Scientist: The target is a C1q domain-containing protein from oysters, or possibly one domain of it: MRAAVFVTLLLPLCCWSYHYKAISTPVAFHACLTTNGNSLGRLHVLPFDRVITDTWEGYIRHSGSYRIPVTGVYVITWVTPVVGNIPLELVINGQQRGRTAPASPKGEGKSQTTTGVAVLFLYGRDVVSIRTHPDFHPVGFIANNKWQDSCLSLWRI

The starting design is a 74-residue minibinder: SEEEYDKMIKFFMKYIEKAEKITAEEFDDLEKEFLKDAQEVYNSLEDEEDKEQFKEEEKMLRKSMKDYVEYKSQ

The predicted pose of the binder on its target:
């Protein structure tokens, strides 16, 4: 009887703590590439390992992905200055949900900032990443220097 | 400086364009030309931090070009 009462009381308290955090703590994430080089091929996940803001500690460094903590509507931005032809895609649970490419993908002219924005309804535990395009082998590099950061940001509205 | 940045970007874009047009057989000659031009750009930079950044970007582009040319040859 005491063990059953104990278990019953613990379950409501755990649900209440999660609910309270969900309404009181904004979900916000902002991270950029480090200066370490990337070996880019097709389907290469970008490692935003220089984490600036991560209020729910959702970023998974070794996979380069963010796990959504709370169901809701999210704004996701990826801003990636590139030198060359490096098409990118936003991926949610292994499925692409947005794509960017330089305006002059054949390497004409100067470096170009590619910017993607998505506004999506996401569920808790959904996994978000940015990766290179599955069908285009990139040539060039993503700039990350004293002039330009390459960053992924998301927040729940 | 703005002039140094422009010189670096022009160098990078020159070789990206060349890599798109060549075969894997031609890559060794391209790489020799690339390294020679890269040394000239490196020597023209004044700031040590800029030199270190260029050195890293040069290595990244060289690997990217090699991988791209090898991919095309399949």
């Amino acid at each position: 009887m005491r063990a059953a009462v104990f278990v019953t009381l613990l379950l409501p308290l755990c649900c209440w703590s999660y609910h309270y955090k969900a309404i009181s703590t904004p979900v916000a994430f902002h991270a950029c590439l480090t200066t370490n080089g990337n070996s880019l091929g097709r389907l290469h996940v970008l490692p935003f390992d220089r984490v600036i803001t991560d209020t729910w500690e959702g970023y998974i460094r070794h996979s380069g992905s963010y796990r959504i903590p709370v169901t809701g509507v999210y704004v996701i931005t990826w801003v990636t200055p590139v030198v060359g032809n490096i098409p990118l895609e936003l991926v949610i649970n292994g499925q692409q949900r947005g794509r960017t490419a330089p305006a002059s993908p054949k390497g004409e002219g100067k470096s170009q900032t590619t910017t993607g924005v998505a506004v999506l309804f996401l569920y808790g535990r959904d996994v978000v990443s940015i990766r290179t395009h599955p069908d285009f082998h990139p040539v060039g590099f993503i700039a990350n220097n004293k002039w330009q950061d390459s960053c992924l940001s998301l927040w729940r509205i | 400086s703005e002039e140094e940045y422009d010189k670096m970007i022009k160098f990078f874009m020159k070789y990206i364009e060349k890599a798109e047009k060549i075969t894997a057989e031609e890559f060794d000659d391209l790489e020799k030309e690339f390294l020679k031009d890269a040394q000239e750009v490196y020597n023209s930079l004044e700031d040590e931090e800029d030199k270190e950044q260029f050195k890293e970007e040069e290595k990244m582009l060289r690997k990217s070009m090699k991988d791209y040319v090898e991919y095309k040859s399949q």

How does it sit?

Colleague: Its first and third helices lie against a surface made mostly of loops. On the first, Tyr5 rests on target Trp147, while Phe12 and Ile16 meet target Val83. On the third, Glu57, Met60 and Leu61 gather around target Phe141, and Tyr68 and Tyr71 reach target His137. Every structure and binding effect here is computed, not measured.

Scientist: The first candidate combines Asp47→Tyr, Ser64→Trp and Tyr71→Ala. The old residues respectively form a salt bridge with target Lys146, hydrogen-bond to the backbone of target Gly140, and rest on target His137. Is binding enhanced?

Colleague: No, it is predicted to be greatly diminished, with no reliable pose. Tryptophan may be too large for serine's place against the backbone, but all three substitutions remove a contact, so none can be singled out.

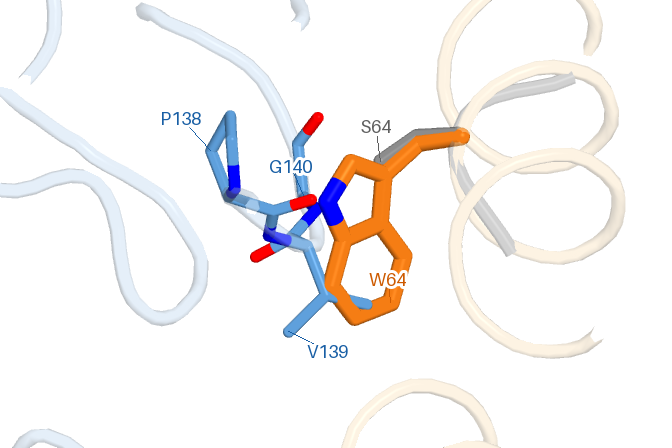
Ser64→Trp, overlaid on the earlier pose near target Pro138, Val139 and Gly140, with the old side chain gray, the new one orange and the target blue. Throughout, dashed lines are the polar contacts of just the one model drawn; the text goes by what most predictions agree on, which may be fewer bonds.

Scientist: Binder Glu20 grazes target Pro105, Lys106 and Val139. Does binding get worse or better with Glu20→Leu?

Colleague: Worse, most likely, and the predicted placement becomes uncertain. This edge may prefer a polar side chain.

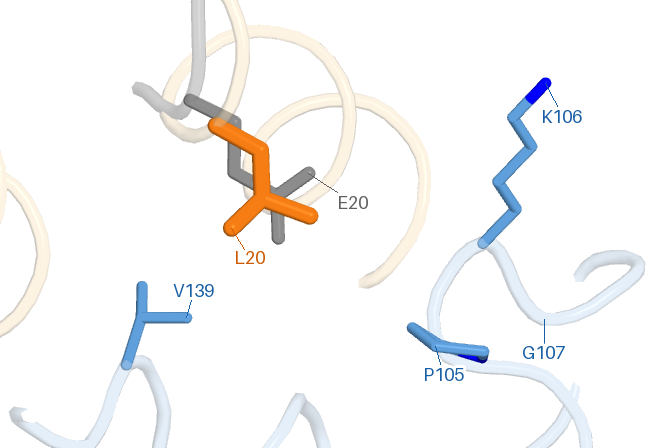
Glu20→Leu near target Pro105, Lys106 and Val139.

Scientist: Binder Glu56 has no lasting target contact. How does Glu56→Phe affect the thermodynamic favourability of binding?

Colleague: It goes down sharply in the prediction, and no dependable pose emerges. There is no lost contact to blame; perhaps the ring is too bulky here.

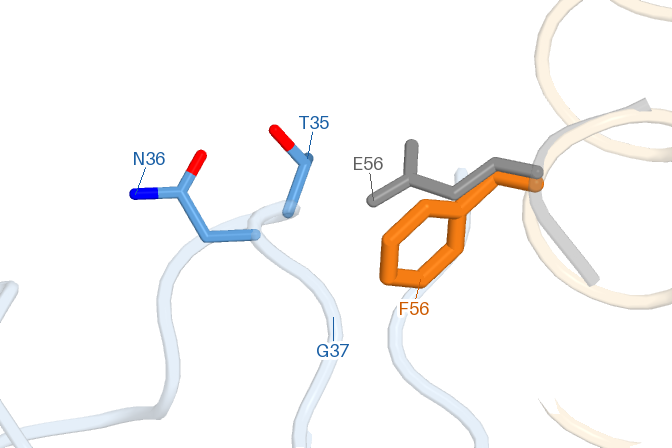
Glu56→Phe, overlaid on the earlier pose near target Thr35, Asn36 and Gly37.

Scientist: Binder Tyr5 hydrogen-bonds to target Ser111 and leans on Trp147. Is Tyr5→Phe an upgrade?

Colleague: No, a large predicted downgrade, without a convincing pose. Only the hydroxyl is removed, which suggests that its hydrogen bonding helps anchor the helix.

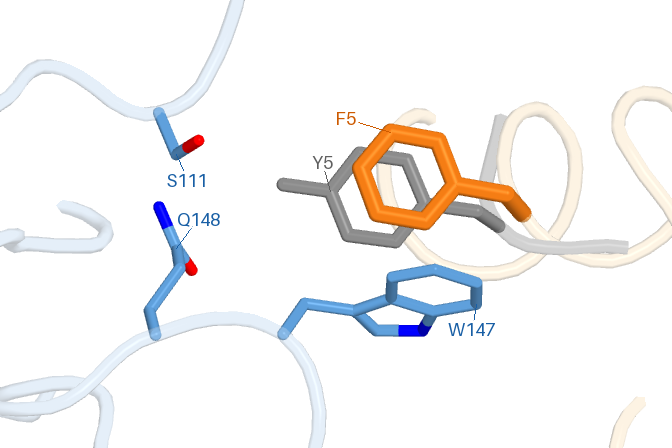
Tyr5→Phe, overlaid on the earlier pose near target Ser111, Trp147 and Gln148.

Scientist: Back at the binder's uncontacted Glu56, is binding enhanced by Glu56→Ile?

Colleague: Yes, it is predicted to be, and this becomes the baseline. Ile56 only brushes target Thr35, but binder Tyr5 gains a hydrogen bond to target Gln148, and Met13 meets target Val83. A compact nonpolar side chain may settle the helices where a ring cannot.

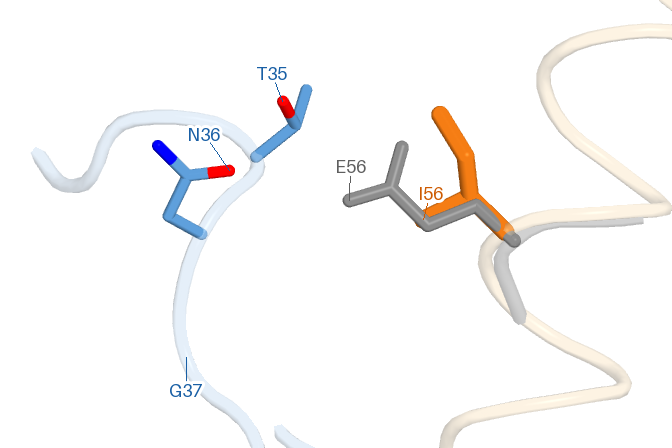
Glu56→Ile near target Thr35, Asn36 and Gly37.

Scientist: In that baseline, Leu61 contacts target Gly140 and Phe141, and Tyr71 contacts target Arg42 and His137. Is binding worse or better with Leu61→Val and Tyr71→Glu?

Colleague: Better, by the prediction, so both carry forward. Val61 keeps the Phe141 contact, and Glu71 stays on His137 while forming a salt bridge with Arg42. Binder Tyr5 also picks up target Asn145. A closer fit or the new charge pair could be responsible; this candidate alone cannot separate them.

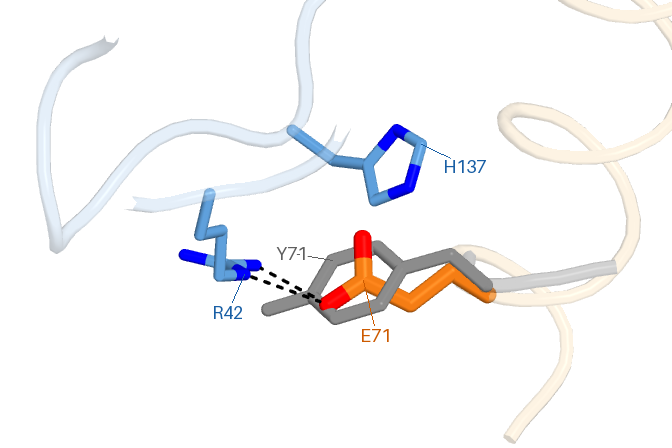
Tyr71→Glu beside target Arg42 and His137.

Scientist: Binder Gln53 touches target Asn145, Glu57 hydrogen-bonds to it and lies against target Phe141, and Lys63 skims target Ser39. What do Gln53→Met, Glu57→Asp and Lys63→Leu do to favourability?

Colleague: Computed favourability falls steeply, and the binder has no settled position. Aspartate may be too short for glutamate's hydrogen bond, though two polar side chains are lost as well.

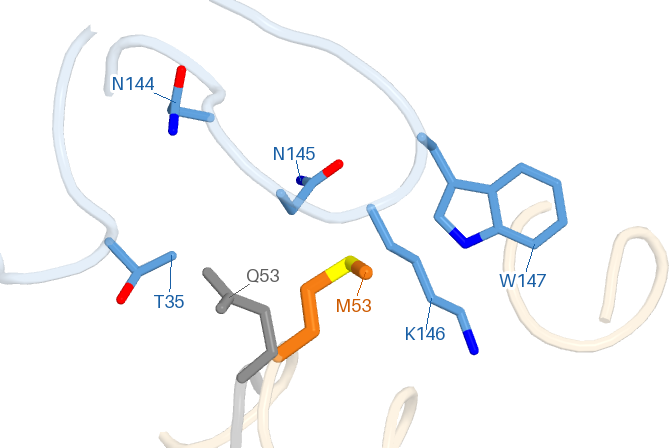
Gln53→Met, overlaid on the earlier pose near target Asn144, Asn145 and Lys146.

Scientist: Binder Glu71 pairs with target Arg42 and touches His137. Is the reversal Glu71→Tyr an upgrade?

Colleague: No, more of a predicted sidegrade, so the baseline stays. Tyrosine touches both residues and hydrogen-bonds to Arg42. The salt bridge seems dispensable, which points to Val61 as the source of the earlier gain.

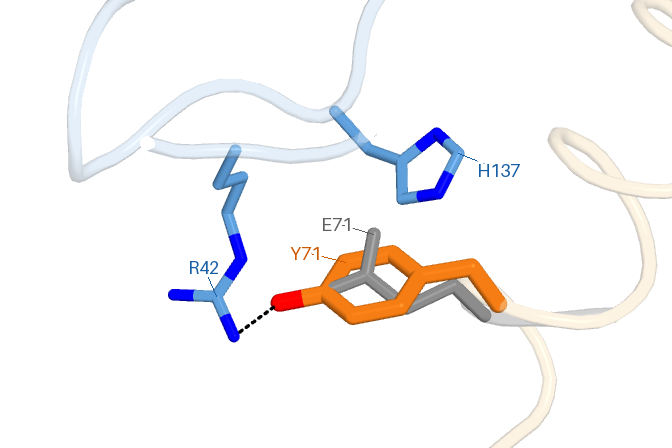
Glu71→Tyr beside target Arg42 and His137.

Scientist: Binder Asp50 pairs with target Lys146, Met65 grazes target Val139, and Glu71 still meets target Arg42 and His137. Is binding enhanced by Asp50→Arg, Met65→Gln and Glu71→Trp?

Colleague: No, modelled binding is much diminished, with no trustworthy pose. Arginine facing Lys146 could turn attraction into repulsion, but the other substitutions may contribute.

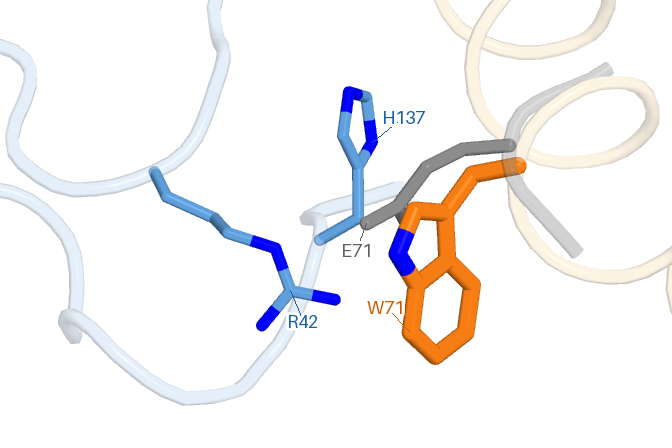
Glu71→Trp, overlaid on the earlier pose beside target Arg42 and His137.

Scientist: Now take Lys10→Gly, Glu20→Gln and Glu71→Tyr. Binder Lys10 rests on target Gly109, Glu20 on target Val139, and Glu71 on target Arg42 and His137. Worse or better?

Colleague: Better, the prediction says, and all three join the baseline. Gly10 lightly touches Gly109, Gln20 keeps Val139 and hydrogen-bonds to target Asn85, and Tyr71 hydrogen-bonds to Arg42. Binder Asp6 and Glu49 gain salt bridges to target Lys110 and Lys146, respectively. Tyr71 alone changes little, so the gain plausibly comes from glycine making room for the loop, glutamine's amide, or both.

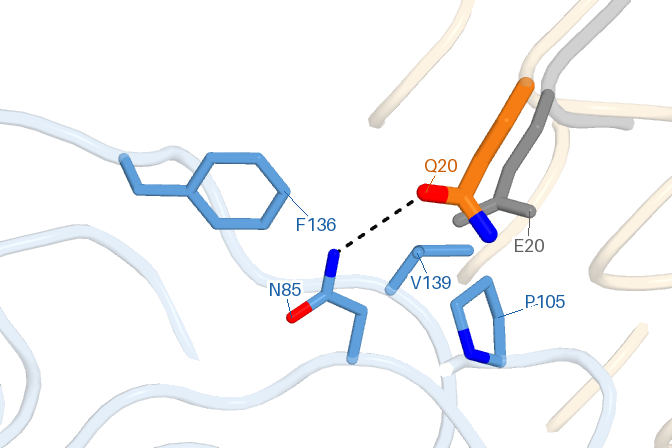
Glu20→Gln near target Asn85, Pro105, Phe136 and Val139.

Scientist: Binder Ile9 nestles among target Val83, Gly109, Lys110 and Ser111. Glu57 bonds to target Asn36 and touches Phe141, while Met65 brushes target Val139. How does favourability respond to Ile9→Gln, Glu57→Tyr and Met65→Val?

Colleague: It is predicted to drop heavily, leaving the pose unresolved. Losing isoleucine's nonpolar packing or glutamate's hydrogen bond could each be costly, but they are not tested separately.

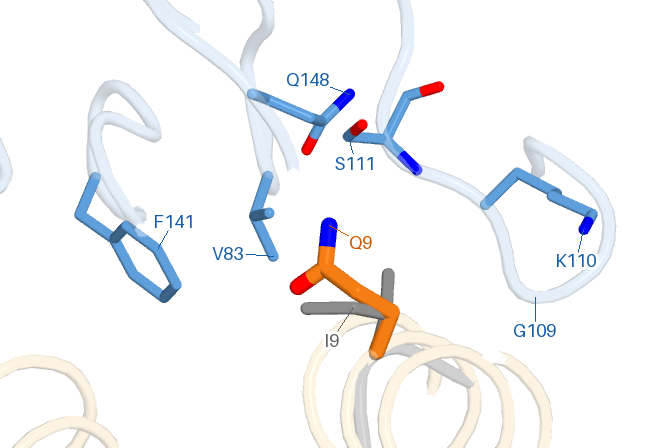
Ile9→Gln, overlaid on the earlier pose near target Val83, Gly109, Lys110 and Ser111.

Scientist: Binder Glu70 makes no persistent target contact. Is Glu70→Lys an upgrade?

Colleague: Yes, a predicted upgrade, and the new baseline. Lys70 makes no steady contact either. However, the backbones of binder Lys72 and Gln74 now hydrogen-bond to target Arg42 in place of the Tyr71 side chain, and Tyr68 gains target Phe136. The effect looks indirect, perhaps a repositioning of the helix end.

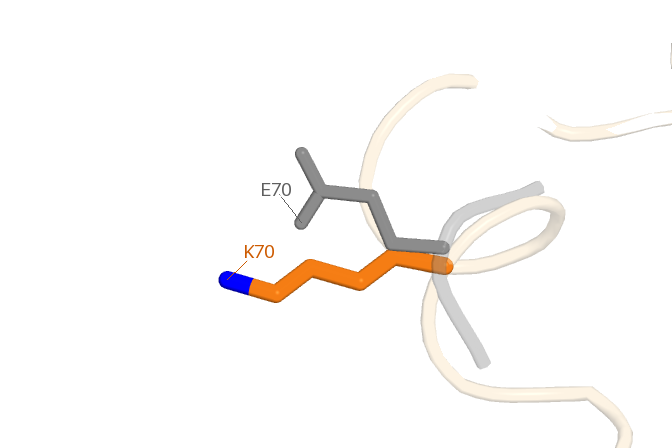
Glu70→Lys, with no target residue close enough to be drawn.

Scientist: Binder Met13 lies against target Val83 and Gly84. Is binding enhanced by Met13→Val?

Colleague: No, it is essentially unaltered in the prediction, and we keep methionine. Val13 touches target Gly109 instead, apparently an even trade.

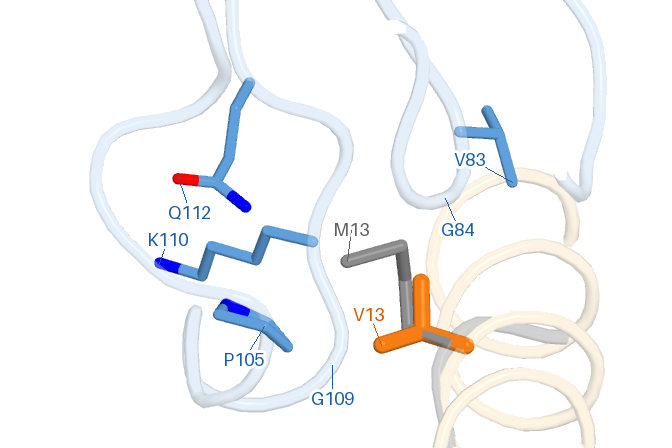
Met13→Val near target Val83, Gly84 and Gly109.

Scientist: Binder Ile16 covers target Val83, Gly84 and Val139. Is binding worse or better with Ile16→Val?

Colleague: Most likely neither, as computed, so isoleucine stays. Valine loses Val83 but retains the other two, which seems to be enough nonpolar contact.

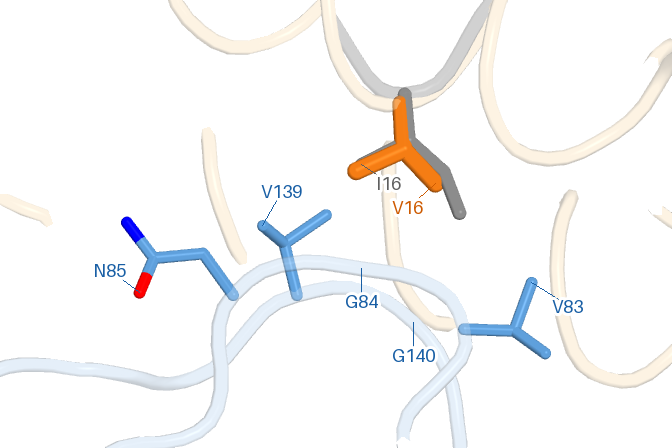
Ile16→Val near target Val83, Gly84 and Val139.

Scientist: Binder Lys72 and Gln74 both hold target Arg42 through their backbones. How is favourability affected by Lys72→Asn with Gln74→Glu?

Colleague: The predicted favourability goes down. Asn72 only skims target Arg42 and His137, and Glu74 finds no regular partner. Side chains may influence the shape of this tail even though its backbone does the bonding.

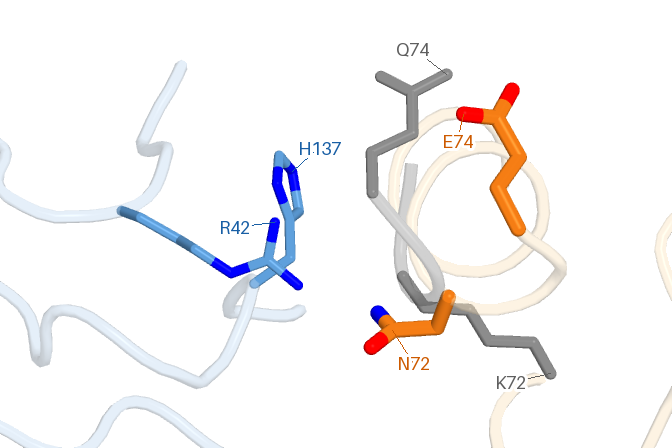
Lys72→Asn and Gln74→Glu near target Arg42 and His137.

Scientist: Is Met13→Glu with Lys72→Gln an upgrade? Methionine touches target Val83 and Gly84, and lysine's backbone bonds to target Arg42.

Colleague: No, a modelled downgrade. Glu13 moves to target Gly109, Lys110 and Ser111, hydrogen-bonding to the last. Meanwhile, binder Ile9 loses Lys110 and Ser111, Gly10 loses a backbone hydrogen bond to Gly109, and Gln72 lets go of the target. The new bonds may not repay that disruption, though either substitution could be the cause.

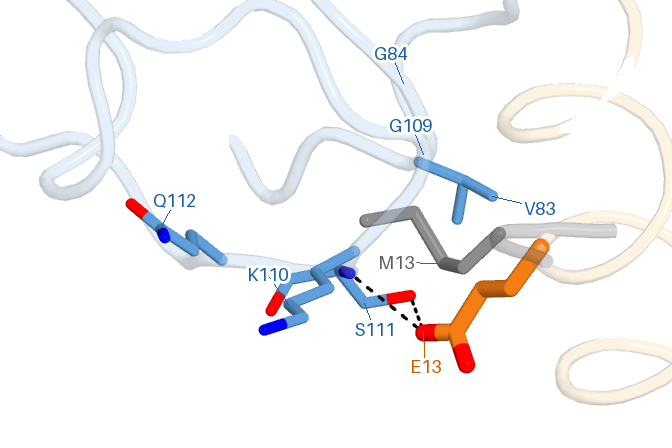
Met13→Glu near target Val83, Gly109, Lys110 and Ser111.

Scientist: Returning to binder Ile16, on target Val83, Gly84 and Val139, is binding enhanced by Ile16→Lys?

Colleague: No, it is expected to be far weaker, and no credible pose appears. Since valine is tolerated, the likely trouble is placing a long, charged side chain on a nonpolar patch.

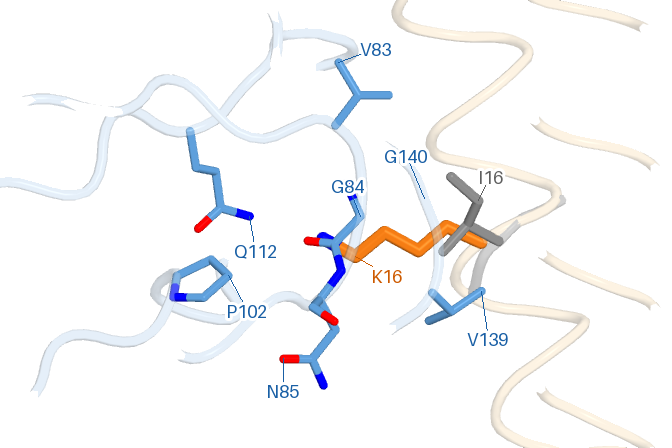
Ile16→Lys, overlaid on the earlier pose near target Val83, Gly84 and Val139.

Scientist: Binder Glu2 touches target Trp147, Gln20 meets target Asn85 and Val139, and Met60 rests on target Asn36 and Asn38. Worse or better with Glu2→Ala, Gln20→Asn and Met60→Tyr?

Colleague: Worse, going by the prediction. Ala2 keeps Trp147, Tyr60 shifts to target Asn38 and Ser39, and Asn20 loses its contacts. Asparagine may be too short to reach Asn85, but the effects are entangled.

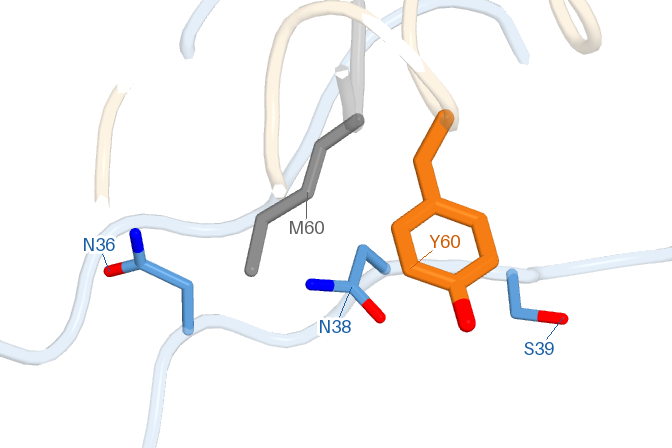
Met60→Tyr near target Asn36, Asn38 and Ser39.

Scientist: Binder Ser1 just brushes target Trp147. What does Ser1→Phe do to favourability?

Colleague: It goes down, as modelled. Phe1 does settle against target Trp147 and Gln148, but binder Tyr5 loses its packing against target Asn145, and Lys72 and Gln74 lose their bonds to target Arg42. The added ring may shift the whole binder, at a cost to the far end.

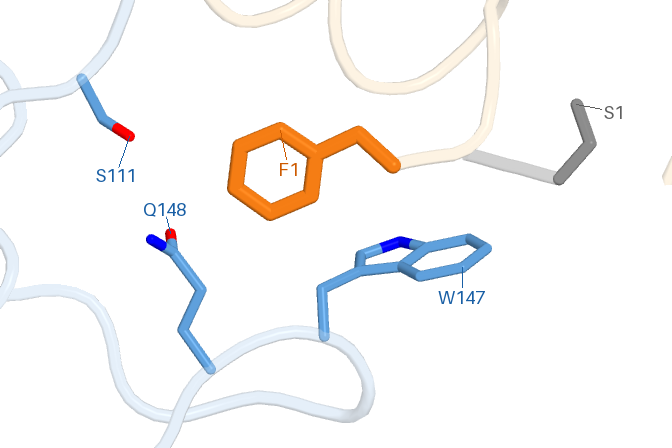
Ser1→Phe near target Ser111, Trp147 and Gln148, with the old binder overlaid on the new pose.

Scientist: Which design is best overall?

Colleague: The baseline reached with Glu70→Lys, which also carries Lys10→Gly, Glu20→Gln, Glu56→Ile and Leu61→Val. It has a confidently modelled interface and is predicted to bind far better than the start: SEEEYDKMIGFFMKYIEKAQKITAEEFDDLEKEFLKDAQEVYNSLEDEEDKEQFKIEEKMVRKSMKDYVKYKSQ

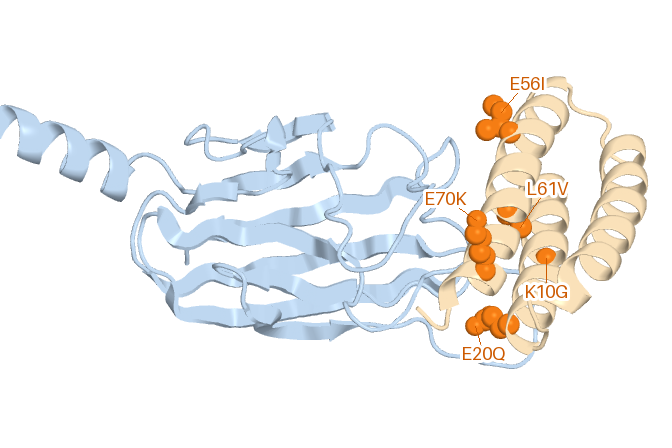
The final complex, with the target pale blue, the binder pale orange and side chains that differ from the start as orange spheres.

Scientist: So what does this target want from a binder?

Colleague: The predictions favor a nonpolar centre: binder Ile9, Met13 and Ile16 around target Val83, and a compact Val61 on target Phe141. Valine also serves at 13 or 16. Binder Tyr5 needs its hydroxyl beside target Trp147, where it bonds to Asn145 and Gln148.

Around that centre, the favored design has small residues against target backbone, with Gly10 at Gly109 and Ser64 at Gly140. Gln20 and Glu57 reach target Asn85 and Asn36, and acidic side chains face target Lys110 and Lys146, although the evidence for these comes from contacts and combined substitutions. Ile56 and Lys70 seem to help indirectly, and the tail's backbone holds target Arg42.

The predictions argue against lysine at binder position 16, leucine at 20, phenylalanine at 1, 5 or 56, and replacing Lys72 and Gln74 together. A new contact appears worthwhile only if the rest of the interface stays in place.